Tuning a nanobody against a Noviherbaspirillum STAS domain protein

The surface this nanobody covered had two parts: a helical stretch, with small hydrophobic side chains set among charged ones, and loops near the start of the chain. It belonged to a STAS domain-containing protein from Noviherbaspirillum.

The target sequence, possibly a single domain of that protein, was: MFRPAFSLTVGNARAVLVAGLDAIARGQTDIDLSGLATVDSAAVATMVSWQRAARSAGKTLTFTGVAPNLHSLIELYGAADLLQVDAHHGHHRAELAGHPQH

The starting nanobody, numbered sequentially along its chain, was: QVQLVESGGGLVQAGDSLRLACAASGITSSIFFLGWFRQAPGKEREYIARIIWGAGITYYADSVKGRYTISRDNAKNTAYLQMNSLKPEDTANYYCAAKDTDSFSPSPESFDYWGQGTQVTVSS

In silico complex, binder last:
């Protein structure tokens, strides 16, 4: 199981992207995001790129452990359907303390 | 442009643990992978473990999986190799290596920067 543990922000997104692409190429379809303490818009772009790579190989990724603030960013960018990330937090019903809401 | 200095080697007994350190200096932000290799007398240099420097994601050779842990101290440009349950077969010169490219090859030839090595000797 691929589980990035630090952050996924503009500062490290390339390294995390490449690591996830390698995991997908090796046949992994589950990505656990529960270890991410800090995210920004680069996290959504990274997840989209991972899902595109998986779909090109005829597979679809399952994302787990998506925190409310990351879920809000995914909704902001209209990526929720592509990323299939509603399993742990209702689509538009995330209760966010201290996070932006749209 | 990257310099690597290993430390922490020495003589230990079978079953002991030992932690090696690799201090990186220079343009360390360019490092993609940092890894550990070892070379026993008369043998080829063997891949042990590597870490994606910016993401902290780790990979291990099957020969050491479950006994060795690679890690990074983000506050210092230092990587560590924690070696547990050491065996006489682990006796070798241990090298830290780094590369700027995102090639996932574990081959020594794909690494651009090397330390001078630190000797680990495990007596029975």
């Amino acid at each position: 199981m691929f589980r990035p543990a630090f952050s996924l922000t503009v500062g490290n997104a390339r390294a995390v992207l490449v690591a996830g692409l390698d995991a997908i190429a090796r046949g992994q379809t589950d990505i656990d995001l529960s270890g991410l303490a800090t995210v920004d818009s680069a996290a959504v772009a990274t997840m989209v790129s991972w899902q595109r790579a998986a779909r090109s190989a005829g597979k679809t990724l399952t994302f787990t452990g998506v925190a409310p603030n990351l879920h809000s960013l995914i909704e902001l960018y209209g990526a929720a359907d592509l990323l299939q990330v509603d399993a742990h937090h209702g689509h538009h019903r995330a209760e966010l303390a201290g996070h932006p809401q749209h | 442009q990257v310099q690597l200095v290993e430390s922490g080697g020495g003589l230990v007994q079978a079953g002991d643990s030992l932690r090696l350190a690799c201090a990186a200096s220079g343009i360390t932000s360019s490092i993609f992978f940092l890894g550990w290799f070892r070379q026993a007398p008369g043998k080829e240099r063997e891949y042990i473990a590597r870490i994606i420097w910016g993401a902290g994601i780790t990979y291990y050779a099957d020969s050491v999986k479950g006994r060795y842990t690679i890690s990074r101290d983000n506050a210092k440009n230092t990587a560590y190799l924690q070696m547990n349950s050491l065996k006489p077969e682990d006796t070798a010169n241990y090298y830290c290596a780094a590369k700027d490219t995102d090639s996932f090859s574990p081959s020594p030839e794909s690494f651009d920067y090397w330390g001078q090595g630190t000797q680990v000797t495990v007596s029975s």

All structures and binding effects here were computed rather than measured, and they could be mistaken.

At the outset, the binder's F32, in CDR1, lay against target R14, A15 and V18. From CDR2, I52 touched target A19 and I57 touched target F2. From CDR3, D102 formed a salt bridge with target R14 and leaned on V18, while F104 covered target V18 and D22. Each round mutated the best design so far, called the reference, and was compared with it.

In round one, the G54->K + I57->W variant's predicted affinity for the target decreased. In CDR2, G54 had only grazed target F6 and N12, and I57 had rested on F2. With both enlarged, the variant could not be placed reliably, so there were no new contacts to explain the loss or divide the blame.

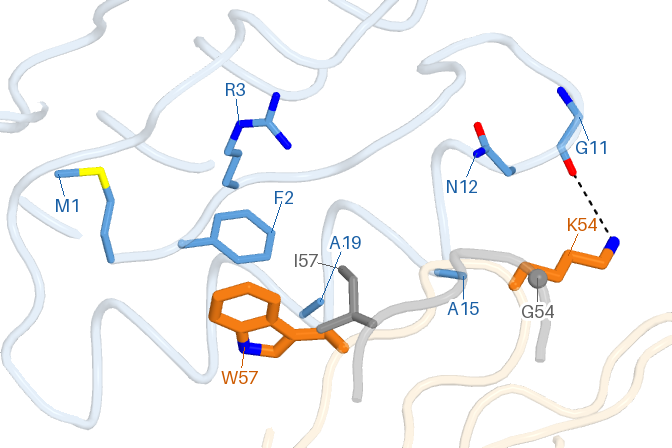
G54->K + I57->W near target F2, R3, N12 and A19, with old side chains gray, new ones orange and target residues blue. Only one of the repeated predictions is pictured each time, with dashes for its possible hydrogen bonds; only those that persist from model to model count as bonds in the text.

What happened to modelled binding with F32->T + G56->L, in round two, was that it went down. Threonine removed the ring that had covered target R14, A15 and V18, while leucine added bulk where a CDR2 glycine had brushed F6. Either could have hurt, and no dependable pose emerged.

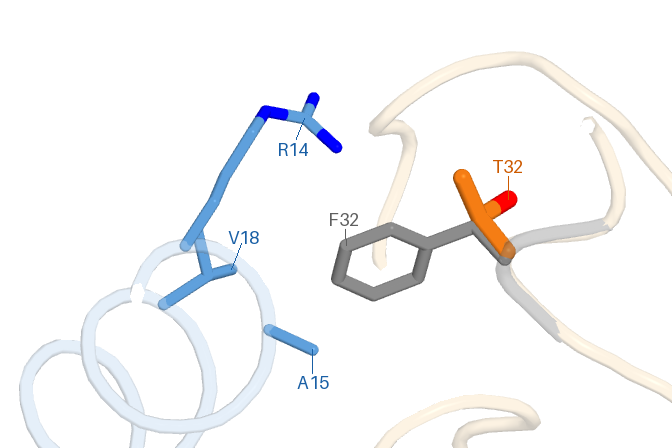
F32->T laid onto the earlier design's pose, beside target R14, A15 and V18.

Round three's G54->R + D102->T variant was expected to bind more weakly than the reference. Threonine could not supply the charge that D102 had offered target R14, and arginine put a long side chain where glycine had skimmed F6 and N12. The binding arrangement was uncertain, so both explanations remained guesses.

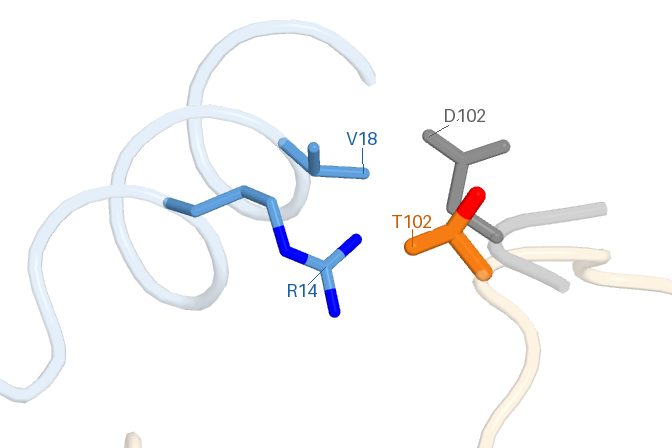
D102->T beside target R14 and V18.

As a result of G54->F + F104->H in round four, predicted affinity fell. A ring replaced the glycine near target F6 and N12, and the smaller, more polar histidine presumably made a poorer cover for V18 and D22. Again the model settled on no trustworthy complex, and the starting design remained the reference.

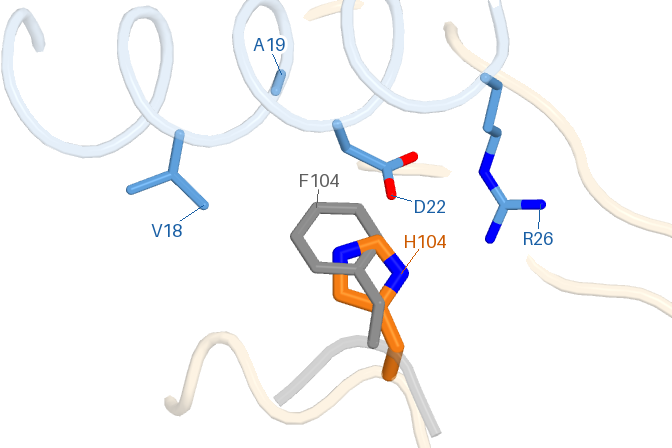
F104->H with target V18, A19, D22 and R26.

Round five's G54->K + S103->D variant was a keeper, predicted to bind far better. Where glycine had hardly met the target, K54 made a hydrogen bond with target N12 that involved the backbone, though F32 lost its contact with R14. Position 103, in CDR3, had no lasting target contact as either serine or aspartate. The new bond was the visible gain, but an indirect contribution from D103 could not be excluded. Both mutations entered the reference.

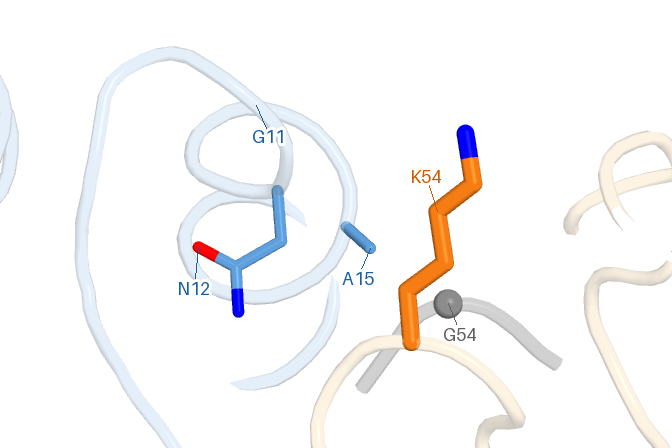
G54->K beside target G11, N12 and A15.

When F111->Y was introduced in round six, what we saw was essentially steady predicted binding. Neither ring at this CDR3 position stayed in touch with the target, so the added hydroxyl apparently had nothing there to engage. The reference was unchanged.

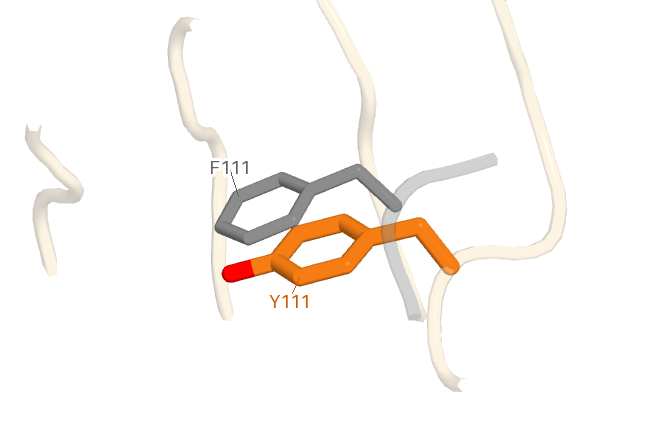
F111->Y, with no target residue close enough to be drawn.

In round seven, the G56->T + D102->N variant's computed affinity decreased. T56 settled against target F6, where glycine had only skirted A5 and F6. N102 still touched target V18, but the neutral amide gave up the salt bridge to R14. That lost charge pairing was a plausible cause, although the threonine may have contributed.

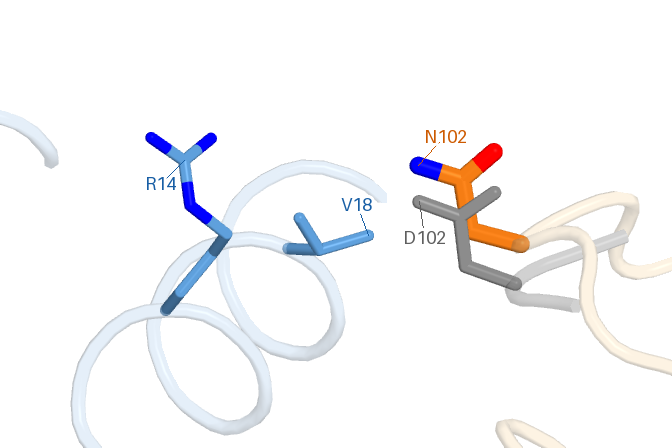
D102->N beside target R14 and V18.

With K54->G + G56->S in round eight, predicted binding went down. Restoring glycine removed the hydrogen bond to target N12, leaving only glancing contact with N12 and A15. S56 scarcely reached F6, and the binder's I57 lost a contact with target P4. This fitted a useful role for K54, without isolating it.

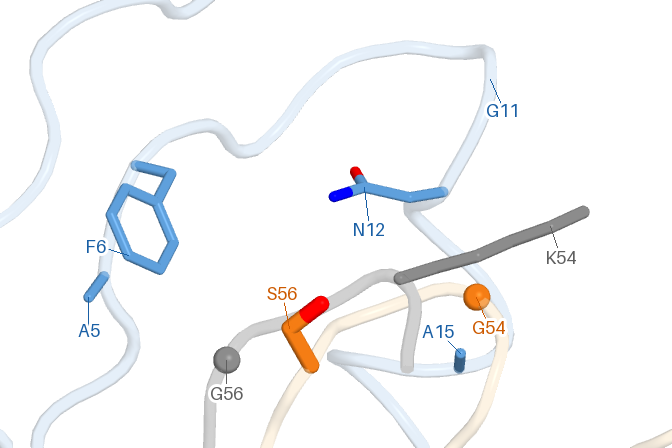
K54->G + G56->S with target A5, F6, G11, N12 and A15.

Round nine's D102->E + F111->Y variant was expected to bind more strongly than the reference. Like aspartate, E102 paired with target R14 and lay against V18, while Y111 still made no sustained contact. Since F111->Y alone had been neutral, glutamate was the likelier source, perhaps because its extra methylene eased the reach to both partners. Both mutations were carried forward.

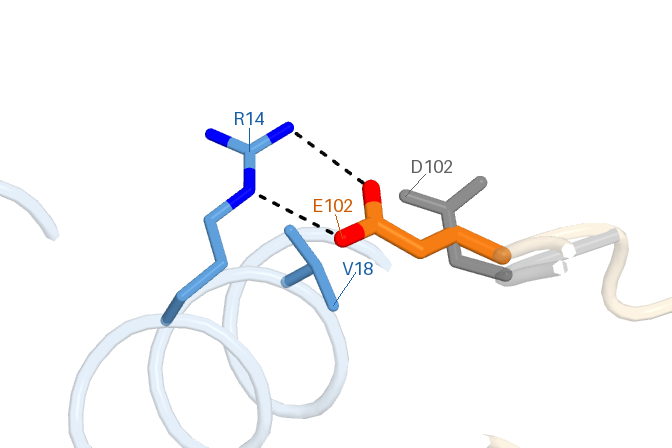
D102->E beside target R14 and V18.

As a result of K54->R + A55->T in round ten, predicted affinity dropped sharply. The nanobody adopted a different pose. R54 gave up the bond to target N12 and formed a salt bridge with D22, close to the like charge of R26. In CDR2, A55 had shared a backbone-to-backbone hydrogen bond with target A5, whereas T55 had no stable contact.

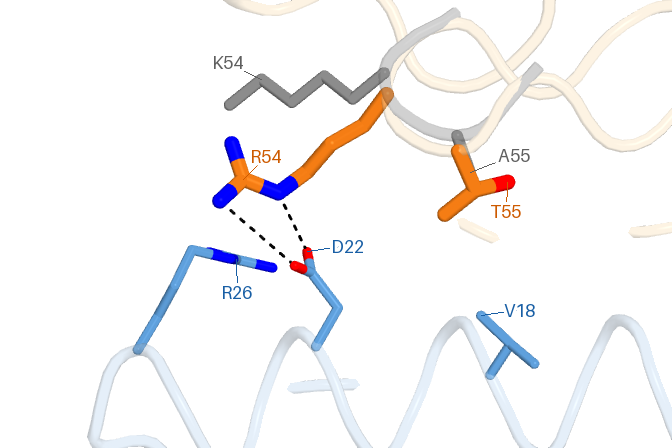
K54->R + A55->T near target V18, D22 and R26, with the old binder laid onto the new pose.

Round eleven's variant, K54->R alone, was one to drop, with far weaker modelled binding. The pose changed again, and R54 left target N12 to lie against D22 and R26, attracted by one and presumably repelled by the other. Arginine was therefore enough to do the damage without T55. Positive charge alone evidently did not explain why lysine suited this position, and a new salt bridge did not make up for the shift.

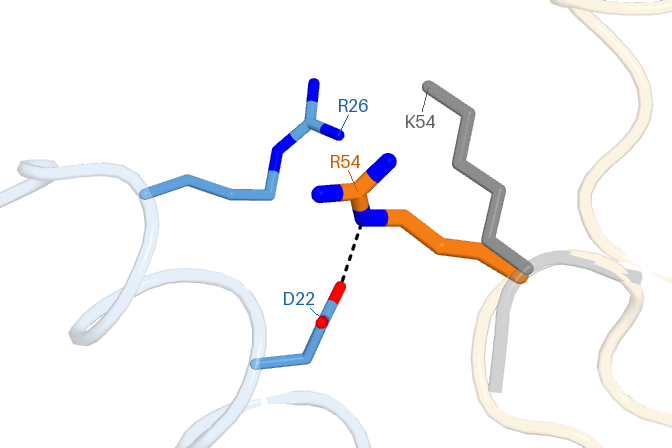
K54->R beside target D22 and R26, with the old binder laid onto the new pose.

When F32->V was introduced in round twelve, what we saw was much looser predicted binding. The phenylalanine had covered target A15 and V18, and with valine no convincing pose was found. Both residues are hydrophobic, so the inference was that these small target side chains needed the reach and broad face of the ring.

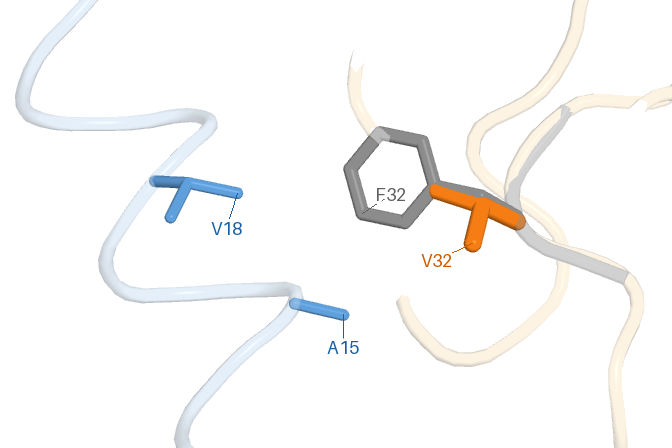
F32->V laid onto the earlier design's pose, beside target A15 and V18.

In round thirteen, the I57->W variant's predicted affinity increased, and it became the reference. Isoleucine had touched target F2 and P4, while the wider indole spanned F2, R3 and A19, linking loop to helix. Elsewhere in the binder, K54 closed against target N12, A55 met V16 and Y59 gained a hydrogen bond to D22, though F104 lost contact with A19. K54 and W57 had fared poorly together in round one, so their value apparently depended on the CDR3 changes made since.

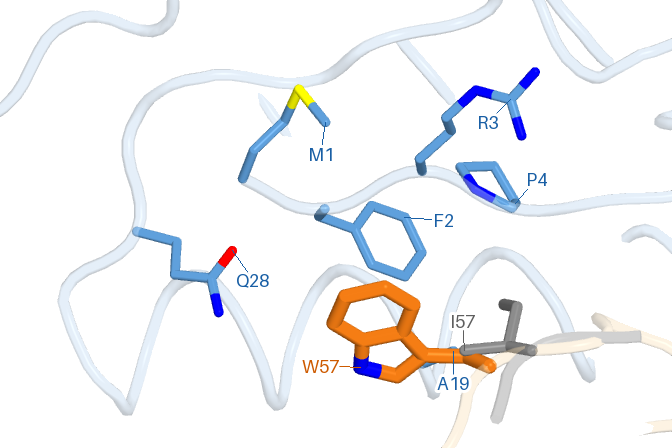
I57->W with target F2, R3, P4 and A19 among the surrounding residues.

What happened to computed binding with E102->D, in round fourteen, was that it declined. Aspartate kept the salt bridge to target R14 but no longer touched V18. With only this position changed, the comparison supported glutamate's role in round nine. Aspartate had reached V18 in earlier designs, but here the longer chain seemed necessary to serve both partners.

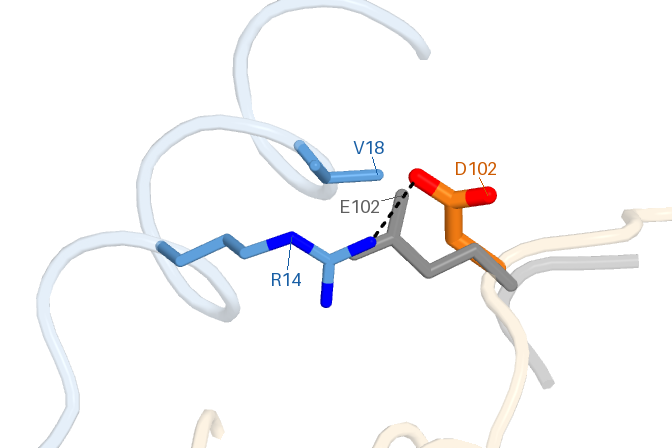
E102->D beside target R14 and V18.

Round fifteen's Y59->H + F104->K variant was expected to bind far more weakly than the reference. Y59, in CDR2, had hydrogen-bonded to target D22 and lain against D22 and R26, whereas histidine only grazed R26. K104 traded the ring's cover of V18 and D22 for a salt bridge to D22. The binder's R50 also paired with D22, and I52 and A55 met target A15. However, A55 lost its backbone bond to A5, W57 left R3, and framework residue R72 left F6. The added charge pairs apparently could not replace the aromatic contacts and the hold on the target's loop.

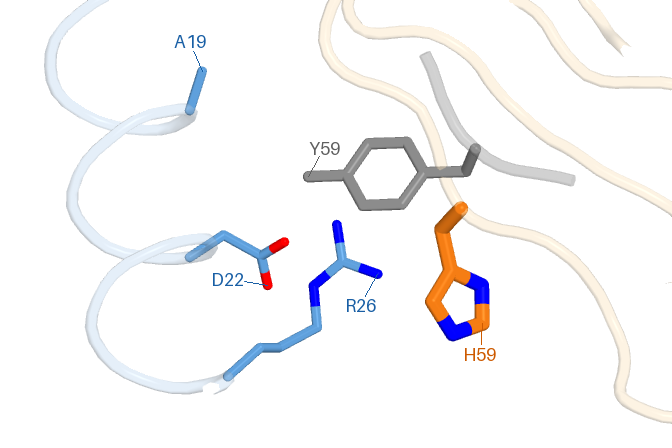
Y59->H with target A19, D22 and R26.

As a result of F32->Y + F104->W in round sixteen, modelled affinity fell steeply. Both phenylalanines had touched target V18, with F32 also on A15 and F104 on D22. Larger, more polar rings may have crowded this shared patch, but the variant had no reliable pose, and neither mutation could be singled out.

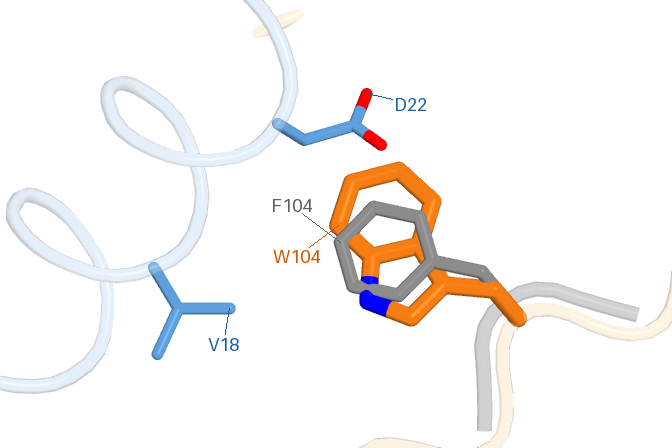
F104->W laid onto the earlier design's pose, beside target V18 and D22.

Round seventeen's G56->S + E102->D variant was one to discard, with weaker predicted binding. S56 rested on target F6, where glycine had just brushed A5 and F6, and D102 again held R14 but lost V18. The binder's I52 and A55 gained contact with target A15, while the A55 backbone bond to A5 and the R72 contact with F6 disappeared. E102->D had already hurt alone, and serine did not rescue it.

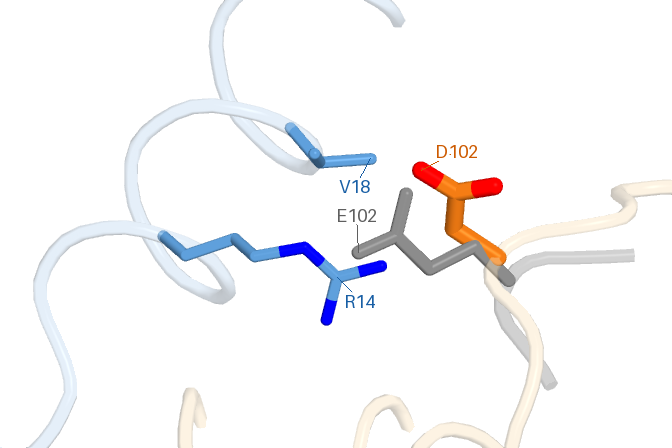
E102->D with target R14 and V18.

The best design overall was thus the one from round thirteen, carrying G54->K + I57->W + D102->E + S103->D + F111->Y. It was predicted to bind far better than the start, with a confidently modelled interface.

Its sequence was: QVQLVESGGGLVQAGDSLRLACAASGITSSIFFLGWFRQAPGKEREYIARIIWKAGWTYYADSVKGRYTISRDNAKNTAYLQMNSLKPEDTANYYCAAKDTEDFSPSPESYDYWGQGTQVTVSS

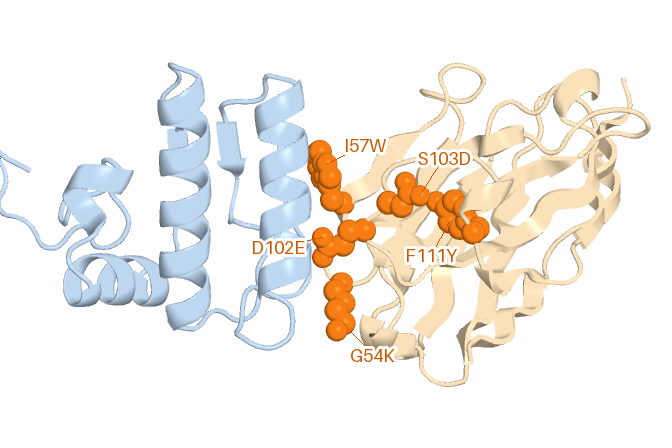
The whole final complex, with the target pale blue, the binder pale orange and the side chains that differ from the start as orange spheres.

Along the target's helix, the predictions favored phenylalanines at binder positions 32 and 104, covering A15, V18 and D22, and a glutamate at 102 long enough to pair with R14 while touching V18. The best design also kept I52 on target A19 and Y59 hydrogen-bonded to D22. At the target's loops, they favored lysine at 54 beside N12 and, with the revised CDR3, tryptophan at 57 across F2, R3 and A19. A55 supplied the backbone bond to target A5, and framework residues R72 and N74 lay against F6. D103 and Y111 came along without steady contacts or a demonstrated benefit of their own.

The clearest things to avoid were arginine at 54, a small side chain at 32 and a shorter acid at 102. Neutralizing 102 or replacing G56, Y59 or F104 also fared badly, though only in combinations. Above all, the predictions favored holding helix and loop together, with well-fitted rings and backbone hydrogen bonds, over gaining salt bridges to target D22 at their expense.